Editing a minibinder against a DUF4157 domain-containing protein

The target was a DUF4157 domain-containing protein from Actinomycetes.

Target sequence: MVFRPVFRRNLESHEASIAREVFGDALDISALSLAEGGLLGSFGVARTLPRLVTFPKGVLTTPQHQARYERWLVHELTHAYQYQHGRSVLSLLPTAIAGFFAKGLYDYGGAEGLRGKTFGDFNTEQQANIVADYYYLSRYEPSRDLSAYEPYISHVRAGG

Starting binder: QKVFIFFFFAFSYLLRLQKKYEKAVEDGDDDDDEDELEEELLEAVDKAVFYSFIAFFFYFFFP

The two are predicted to dock like this:
């Protein structure tokens, strides 16, 4: 059905390793599924519900640029983390609408934007980009100074 | 006015589904029932966002 996922699976071992590397024990992945499709998936939109991360069709079932996929996965897993730590599903509608019209408003400003702030100072999409960028940079740019990100990642790993 | 009424009903529907999902998890329903409720919730969220965009488009471009 165009309104339901057309493919669904659990995290593979390498995906689980990424989740453990980034979130430690702060994200419970045992109940998570990855899926493709649905109505918004037909328009290239990924979205995450508390136990279900849904990508556009083809993202899981066809070859992808690995670094891009991994960053995207961490972004969506951060939404699962947010639900496990107090975010309401009811916030999805206004966030999705705002993101559809104004993606630039979710830019956290890179390492400079992080200085002097805390994780809670950023909205849910900025938070996901911070964590996804941390993973991407730590994995694919290992000489990069990530000191600006470390307080944010420590906050996430602490469940907080 | 139609956009605000749509958001109210979409929000109310999502709230009812969320409560149904939480009850199914609390009662220890099997994984198939939980998966079905999650997919129903996904469909509802997708529809709410999609129709909100359509309603917004018509409100601003075809008053």
């Amino acid at each position: 059905m165009v309104f339901r996922p057309v493919f669904r699976r659990n995290l593979e071992s390498h995906e689980a390793s990424i989740a453990r590397e980034v979130f430690g024990d702060a994200l419970d992945i045992s109940a998570l599924s990855l899926a493709e499709g649905g109505l918004l998936g037909s328009f290239g939109v990924a979205r995450t519900l508390p136990r279900l991360v849904t990508f556009p069709k083809g993202v899981l079932t066809t070859p992808q640029h690995q670094a891009r996929y991994e960053r995207w996965l961490v972004h969506e897993l951060t939404h699962a983390y947010q639900y496990q730590h107090g975010r309401s599903v009811l916030s999805l509608l206004p966030t999705a609408i705002a993101g559809f019209f104004a993606k630039g408003l979710y830019d956290y400003g890179g390492a400079e934007g992080l200085r002097g702030k805390t994780f809670g100072d950023f909205n849910t999409e900025q938070q996901a980009n911070i964590v996804a960028d941390y993973y991407y940079l730590s994995r694919y740019e290992p000489s990069r100074d990530l000191s600006a990100y470390e307080p944010y990642i420590s906050h996430v790993r602490a469940g907080g | 006015q139609k956009v605000f009424i749509f958001f109210f009903f979409a929000f109310s529907y999502l709230l009812r589904l969320q409560k149904k999902y939480e009850k199914a998890v609390e009662d220890g329903d099997d994984d198939d029932d939980e998966d079905e409720l999650e997919e129903e919730l996904l469909e509802a969220v997708d529809k709410a966002v999609f129709y909100s965009f359509i309603a917004f488009f018509f409100y601003f471009f075809f008053p």

All structures and binding outcomes here were computed, not measured.

The first mutant was D46T, in the binder's second helix. D46 formed a salt bridge with the target's R47 and nestled against target L39 and L40, hydrogen bonding to their backbone. The model indicated impaired binding. No reliable bound arrangement emerged, but threonine lacks the charge needed for that salt bridge, which may explain the loss. The starting design stayed the running best.

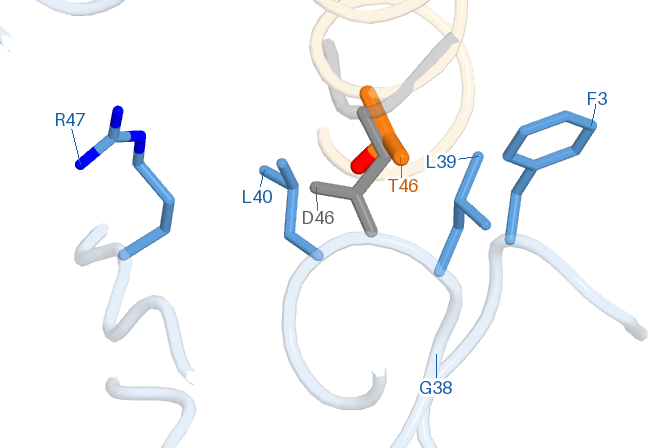
D46T near target L39, L40 and R47, with the old side chain in gray, the new one in orange and target residues in blue. Here and below, any dashes link polar atoms that lie close in one sampled model; the description keeps to bonds found in a majority of the models.

E39K, also in the second helix, replaced a glutamate that touched the target's P5 and paired with its R8. The variant was predicted to lose affinity and was dropped. Its placement was uncertain, though a lysine facing an arginine would presumably turn attraction into repulsion.

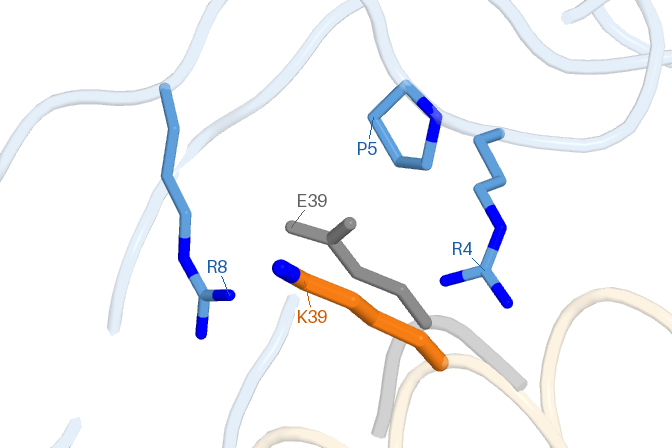
E39K beside target R4, P5 and R8.

D35Q changed an aspartate one turn earlier, which lay against target R8 and formed a salt bridge with it. On this prediction, binding was essentially no different, and the edit was not kept. Glutamine still touched R8 without the charge pairing. That bridge may have been dispensable because binder E38 and E39 also paired with this arginine.

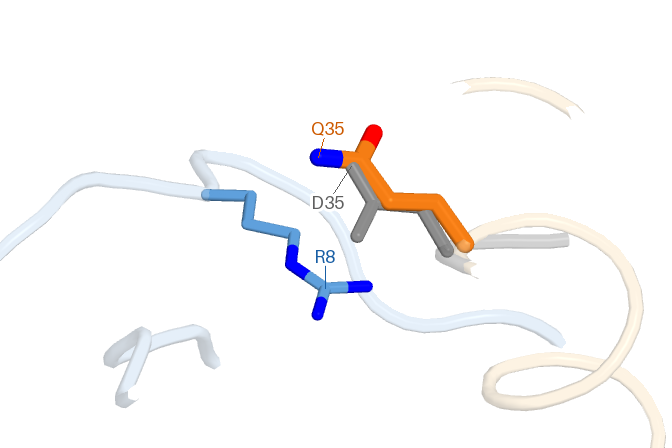
D35Q next to target R8.

F11A+E38N edited both helices. F11, in the first, rested on target L90, while E38, in the second, bridged to target R8 and touched R51. In terms of predicted binding, this was a step backward, and both edits were discarded. The model could not place the mutant with confidence. Losing hydrophobic bulk or losing the charge could each have hurt, and the pair did not separate the two.

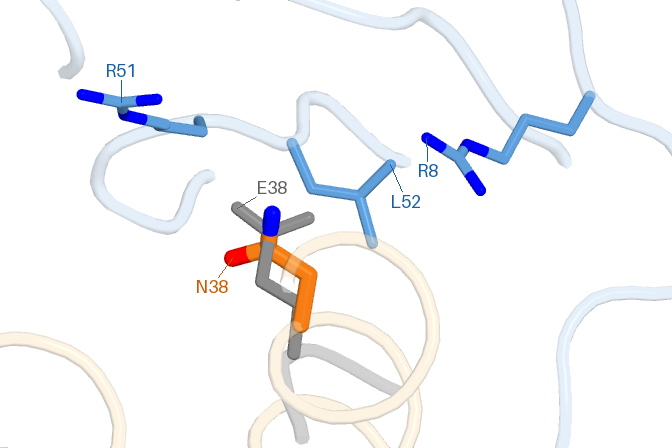
E38N with target R8, R51 and L52.

E43W replaced a second-helix glutamate that contacted target F3 and made a salt bridge with target R4. The computed outcome was a decline, so E43 stayed. There was no trustworthy structure to inspect, but whatever tryptophan might offer F3 apparently did not make up for its bulk or the missing charge.

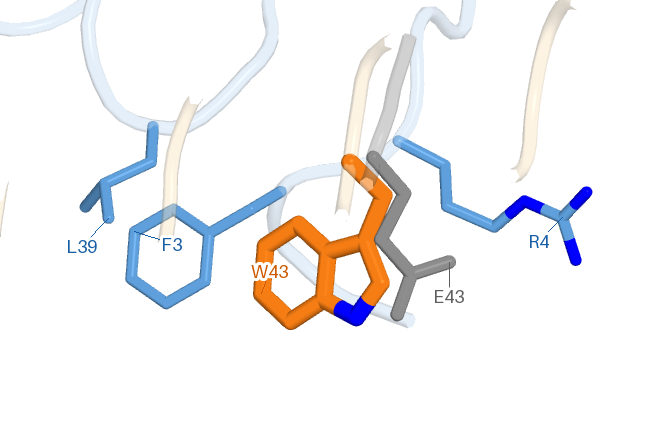
E43W among target F3, R4 and L39.

E39D+F50Q altered two second-helix residues: E39, which met target P5 and R8, and F50, which lay against target L39 and F43. Modelling pointed to impaired binding, and neither edit was retained. The bound arrangement was again uncertain. Aspartate keeps the charge with less reach, and glutamine puts a polar group against a greasy patch, so either could have been responsible.

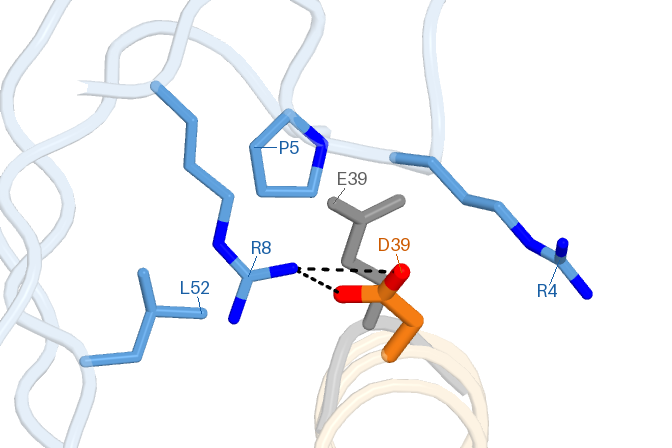
E39D facing target R4, P5, R8 and L52.

E34I removed a salt bridge between the second helix and the target's R51. The variant was predicted to gain affinity and became the running best. Isoleucine leaned against R51, plausibly using the nonpolar stretch of the arginine side chain. The first helix's contacts also shifted: F11 moved from target L90 to L93, L15 left L90, Y21 reached target V89, and Q18 hydrogen bonded to the V89 backbone. The benefit may therefore have come partly from how the whole binder settled.

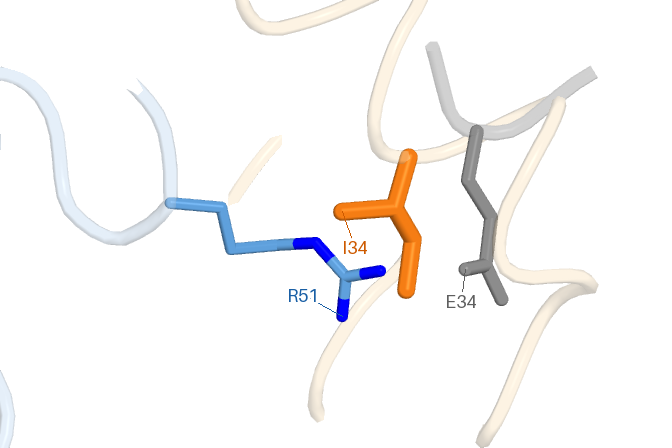
E34I alongside target R51.

D46F put an aromatic ring in place of the aspartate that held target R47 and the backbone of L39 and L40. On this prediction, binding became much weaker, and the edit was rejected. No dependable complex was obtained. Phenylalanine can make neither polar interaction and probably crowded the site too, which would fit a larger loss than with threonine.

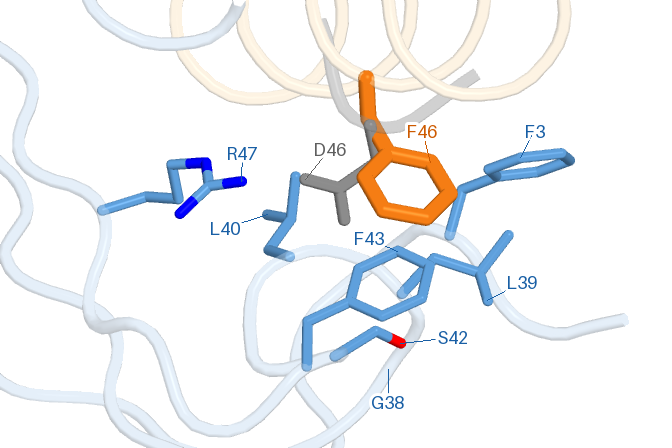
D46F surrounded by target F3, L39, L40, F43 and R47.

E22Y changed a first-helix residue that, in the running best, hydrogen bonded to target S88 and touched V89. For predicted binding it was neither a gain nor a loss, and it was not carried forward. Tyrosine only grazed target P50, Y83, S88 and V89. Binder L14, L15 and Q18 picked up contacts with target L90, while Q18 and Y21 let go of V89, so the changes may simply have cancelled.

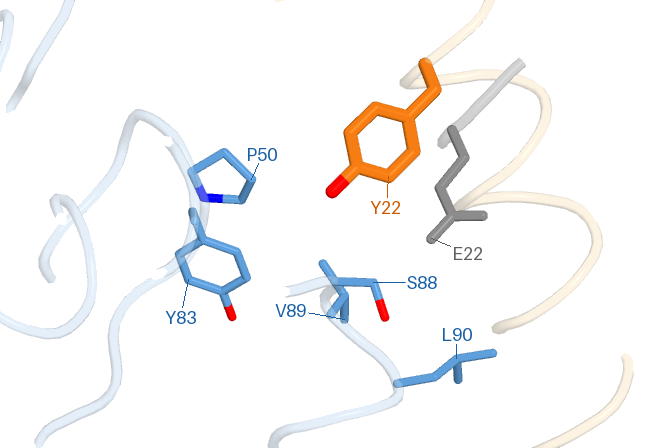
E22Y near target P50, Y83, S88 and V89.

L14F enlarged a first-helix leucine that sat against target L93. The computed result was an improvement, making this mutant the running best. Phenylalanine spanned both L90 and L93 of the target. Covering more of that exposed hydrophobic helix probably outweighed the loss of binder Q18's hydrogen bond to V89 and of a contact between binder E39 and target R4.

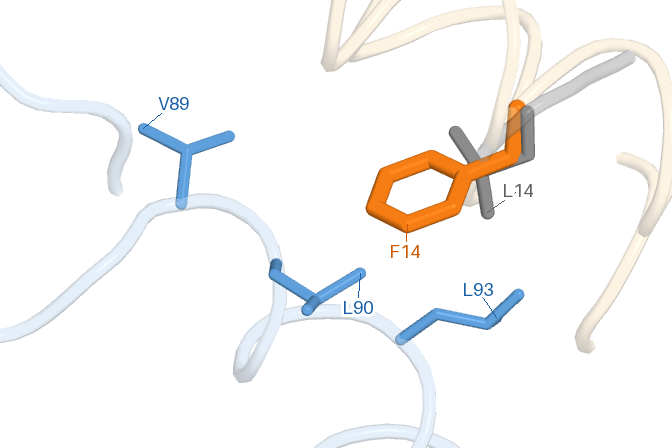
L14F with target V89, L90 and L93.

V45F enlarged a second-helix valine that touched target L92. The model returned impaired binding, and valine was kept. The ring reached target L40, R47, L92, L93 and A96, but binder F14 lost L90 and binder V49 lost A96. In the middle of the interface, the extra bulk probably pushed its neighbours off their partners, so touching more residues did not mean fitting better.

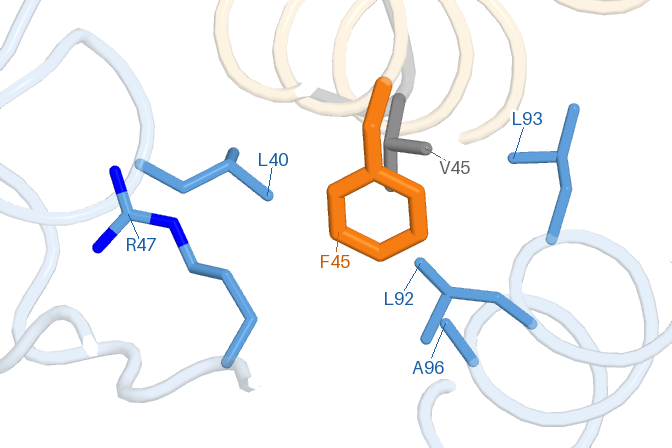
V45F amid target L40, R47, L92, L93 and A96.

I5E changed a residue early in the first helix that had no consistent contact with the target. The variant was expected to keep about the affinity of the running best, and it was not adopted. Glutamate found no lasting partner either, so the position was probably too remote to matter.

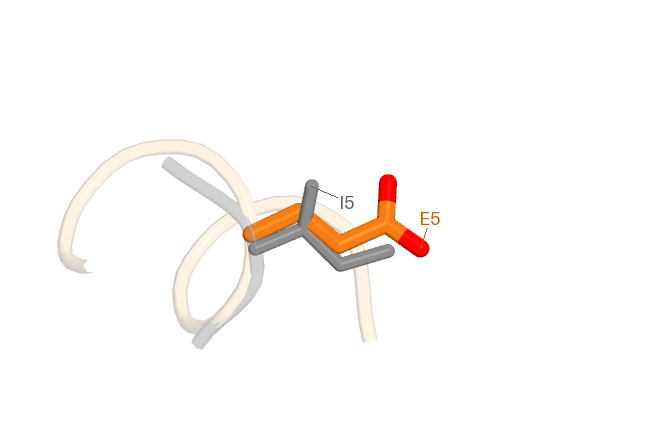
I5E, with no target residue close enough to draw.

V45I+D46E added a carbon to each of two second-helix neighbours, the valine on target L92 and the aspartate at target L39, L40 and R47. On this prediction, binding was far weaker, and the pair was dropped. I45 still met L92. E46 touched target G38 and L40 and kept the R47 bridge and the backbone bond to L39, but lost the one to L40. Binder F14 gained L92, while E39 lost target P5 and F50 lost target F43. Charge alone may not suffice at 46, although the isoleucine could have contributed to the loss.

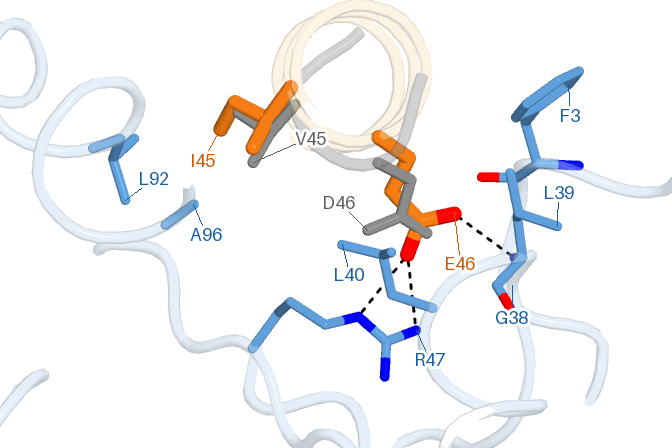
V45I+D46E with target G38, L39, L40, R47 and L92.

D46S tried a small polar residue in place of the same aspartate, with its R47 bridge and backbone bonds. Predicted binding took a step backward from the running best, so D46 remained. Serine touched target F3 and L40 but made none of those polar interactions, and binder F14 gained a contact with target L92. Since serine is unlikely to crowd anything, this suggested that the carboxylate itself mattered.

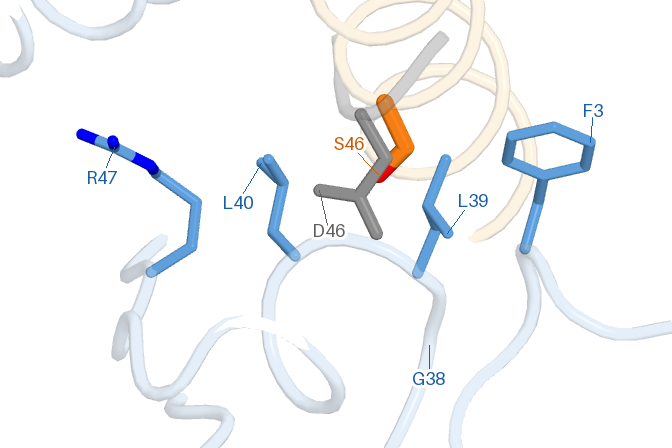
D46S near target F3, L39, L40 and R47.

Q18V+S52F changed a first-helix glutamine lying against target V89 and L90, and a second-helix serine that only brushed target I97 and F101. The modelled outcome was an improvement, and both edits entered the running best. V18 kept the L90 contact, and F52 settled firmly against I97 and F101. Binder E39 regained target R4 and V45 reached L93, while V49 lost A96. Both edits put nonpolar side chains against a nonpolar target helix, a likely reason for the gain, but neither was tested alone.

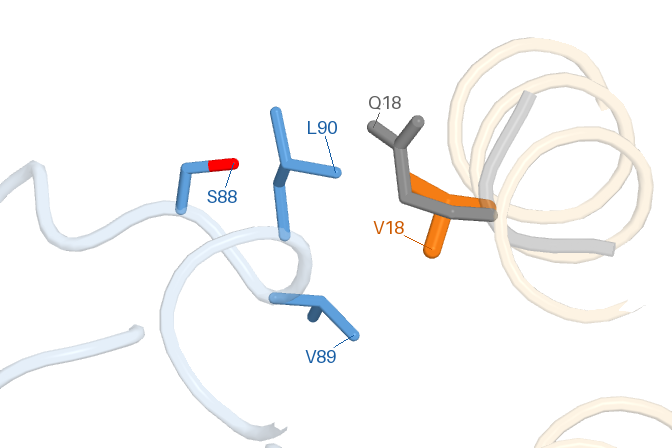
Q18V beside target S88, V89 and L90.

K47F replaced a second-helix lysine that rested against target F3. The model showed essentially unaltered binding, and the lysine stayed. Phenylalanine touched both F3 and L39 of the target. The contacts did not explain why the added coverage brought no benefit.

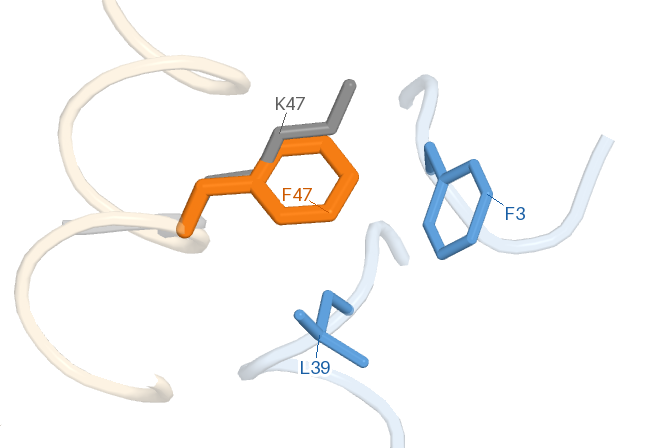
K47F with target F3 and L39.

Y21F removed the hydroxyl from a first-helix tyrosine that contacted target P50 and V89. The variant was predicted to lose affinity and was set aside. The ring kept P50 but lost V89, and binder E38 shifted from P50 to target L52. No hydrogen bond had been evident for the tyrosine, so its hydroxyl may have helped by filling space or positioning the ring.

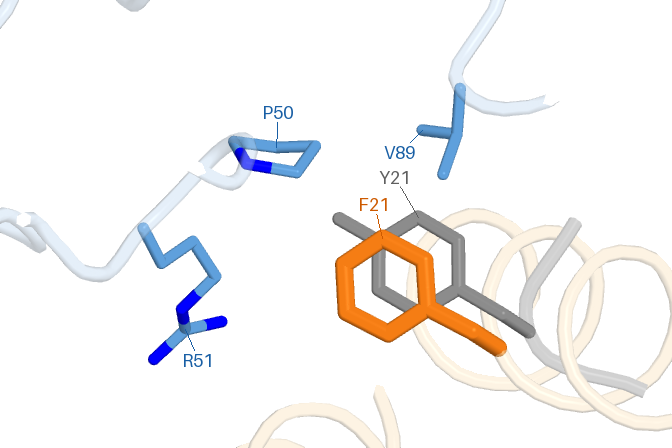
Y21F next to target P50, R51 and V89.

E39F+D46I made two second-helix acids hydrophobic. E39 touched target P5 and bridged to R4 and R8, while D46 held target R47 and the L39 and L40 backbone. On this prediction, binding was much weaker, and both edits were rejected. F39 lay against target R4, P5, R8 and L52, and I46 touched only L40, leaving neither position with its polar interactions. Binder D35, L42 and V49 also lost contact with target R8, T54 and L40, respectively. Nonpolar contact apparently could not replace the charge pairing, though each edit's share was unknown.

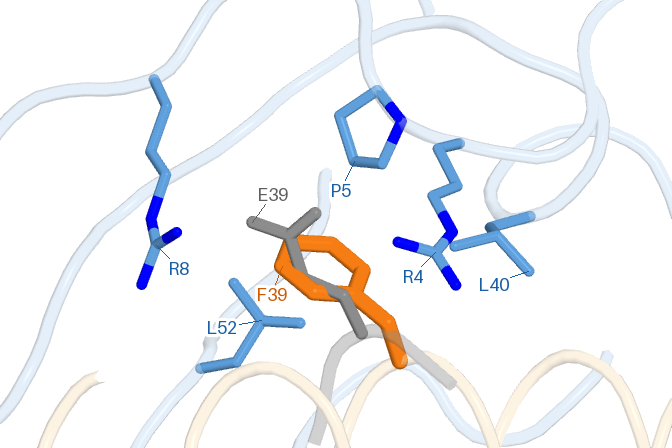
E39F among target R4, P5, R8 and L52.

The overall best design was L14F+Q18V+E34I+S52F. It had a confidently modelled interface and was predicted to bind far better than the start.

Final binder: QKVFIFFFFAFSYFLRLVKKYEKAVEDGDDDDDIDELEEELLEAVDKAVFYFFIAFFFYFFFP

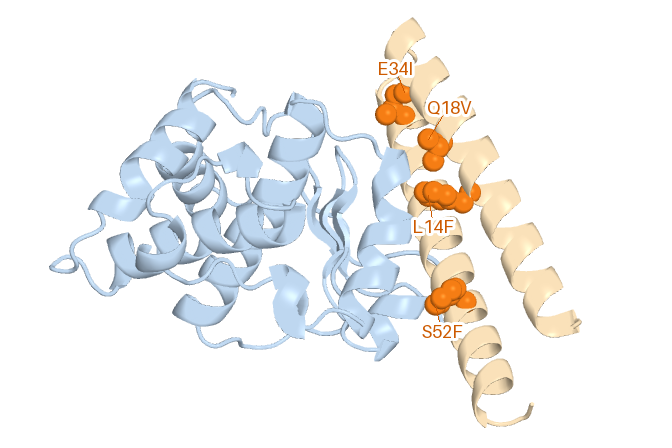
The final complex, with the target in pale blue, the binder in pale orange and side chains that differ from the start as orange spheres.

The predictions favored a binder that met the target's arginines with acids and covered its hydrophobic helices closely. The clearest preference was for aspartate at binder position 46, pairing with target R47 and the L39 and L40 backbone. Every mutant that replaced it fared worse. Glutamates at 39 and 43, facing target R4 and R8, were also favored. Not every salt bridge was needed, since 35 tolerated glutamine and 34 did better as isoleucine against target R51.

Along the target's stretch from V89 to F101, the predictions favored phenylalanine at binder 14, tyrosine over phenylalanine at 21, and valine at 18 together with phenylalanine at 52. Binder F11, E38 and F50 looked worth keeping, though they were only changed in pairs. Binder L41, L42, V49, F53 and F56 supplied further nonpolar contacts but went untested, and the edits at 5, 22 and 47 made little difference. The things to avoid were a positive charge at 39, tryptophan at 43, an aromatic ring at 45 and any replacement of D46.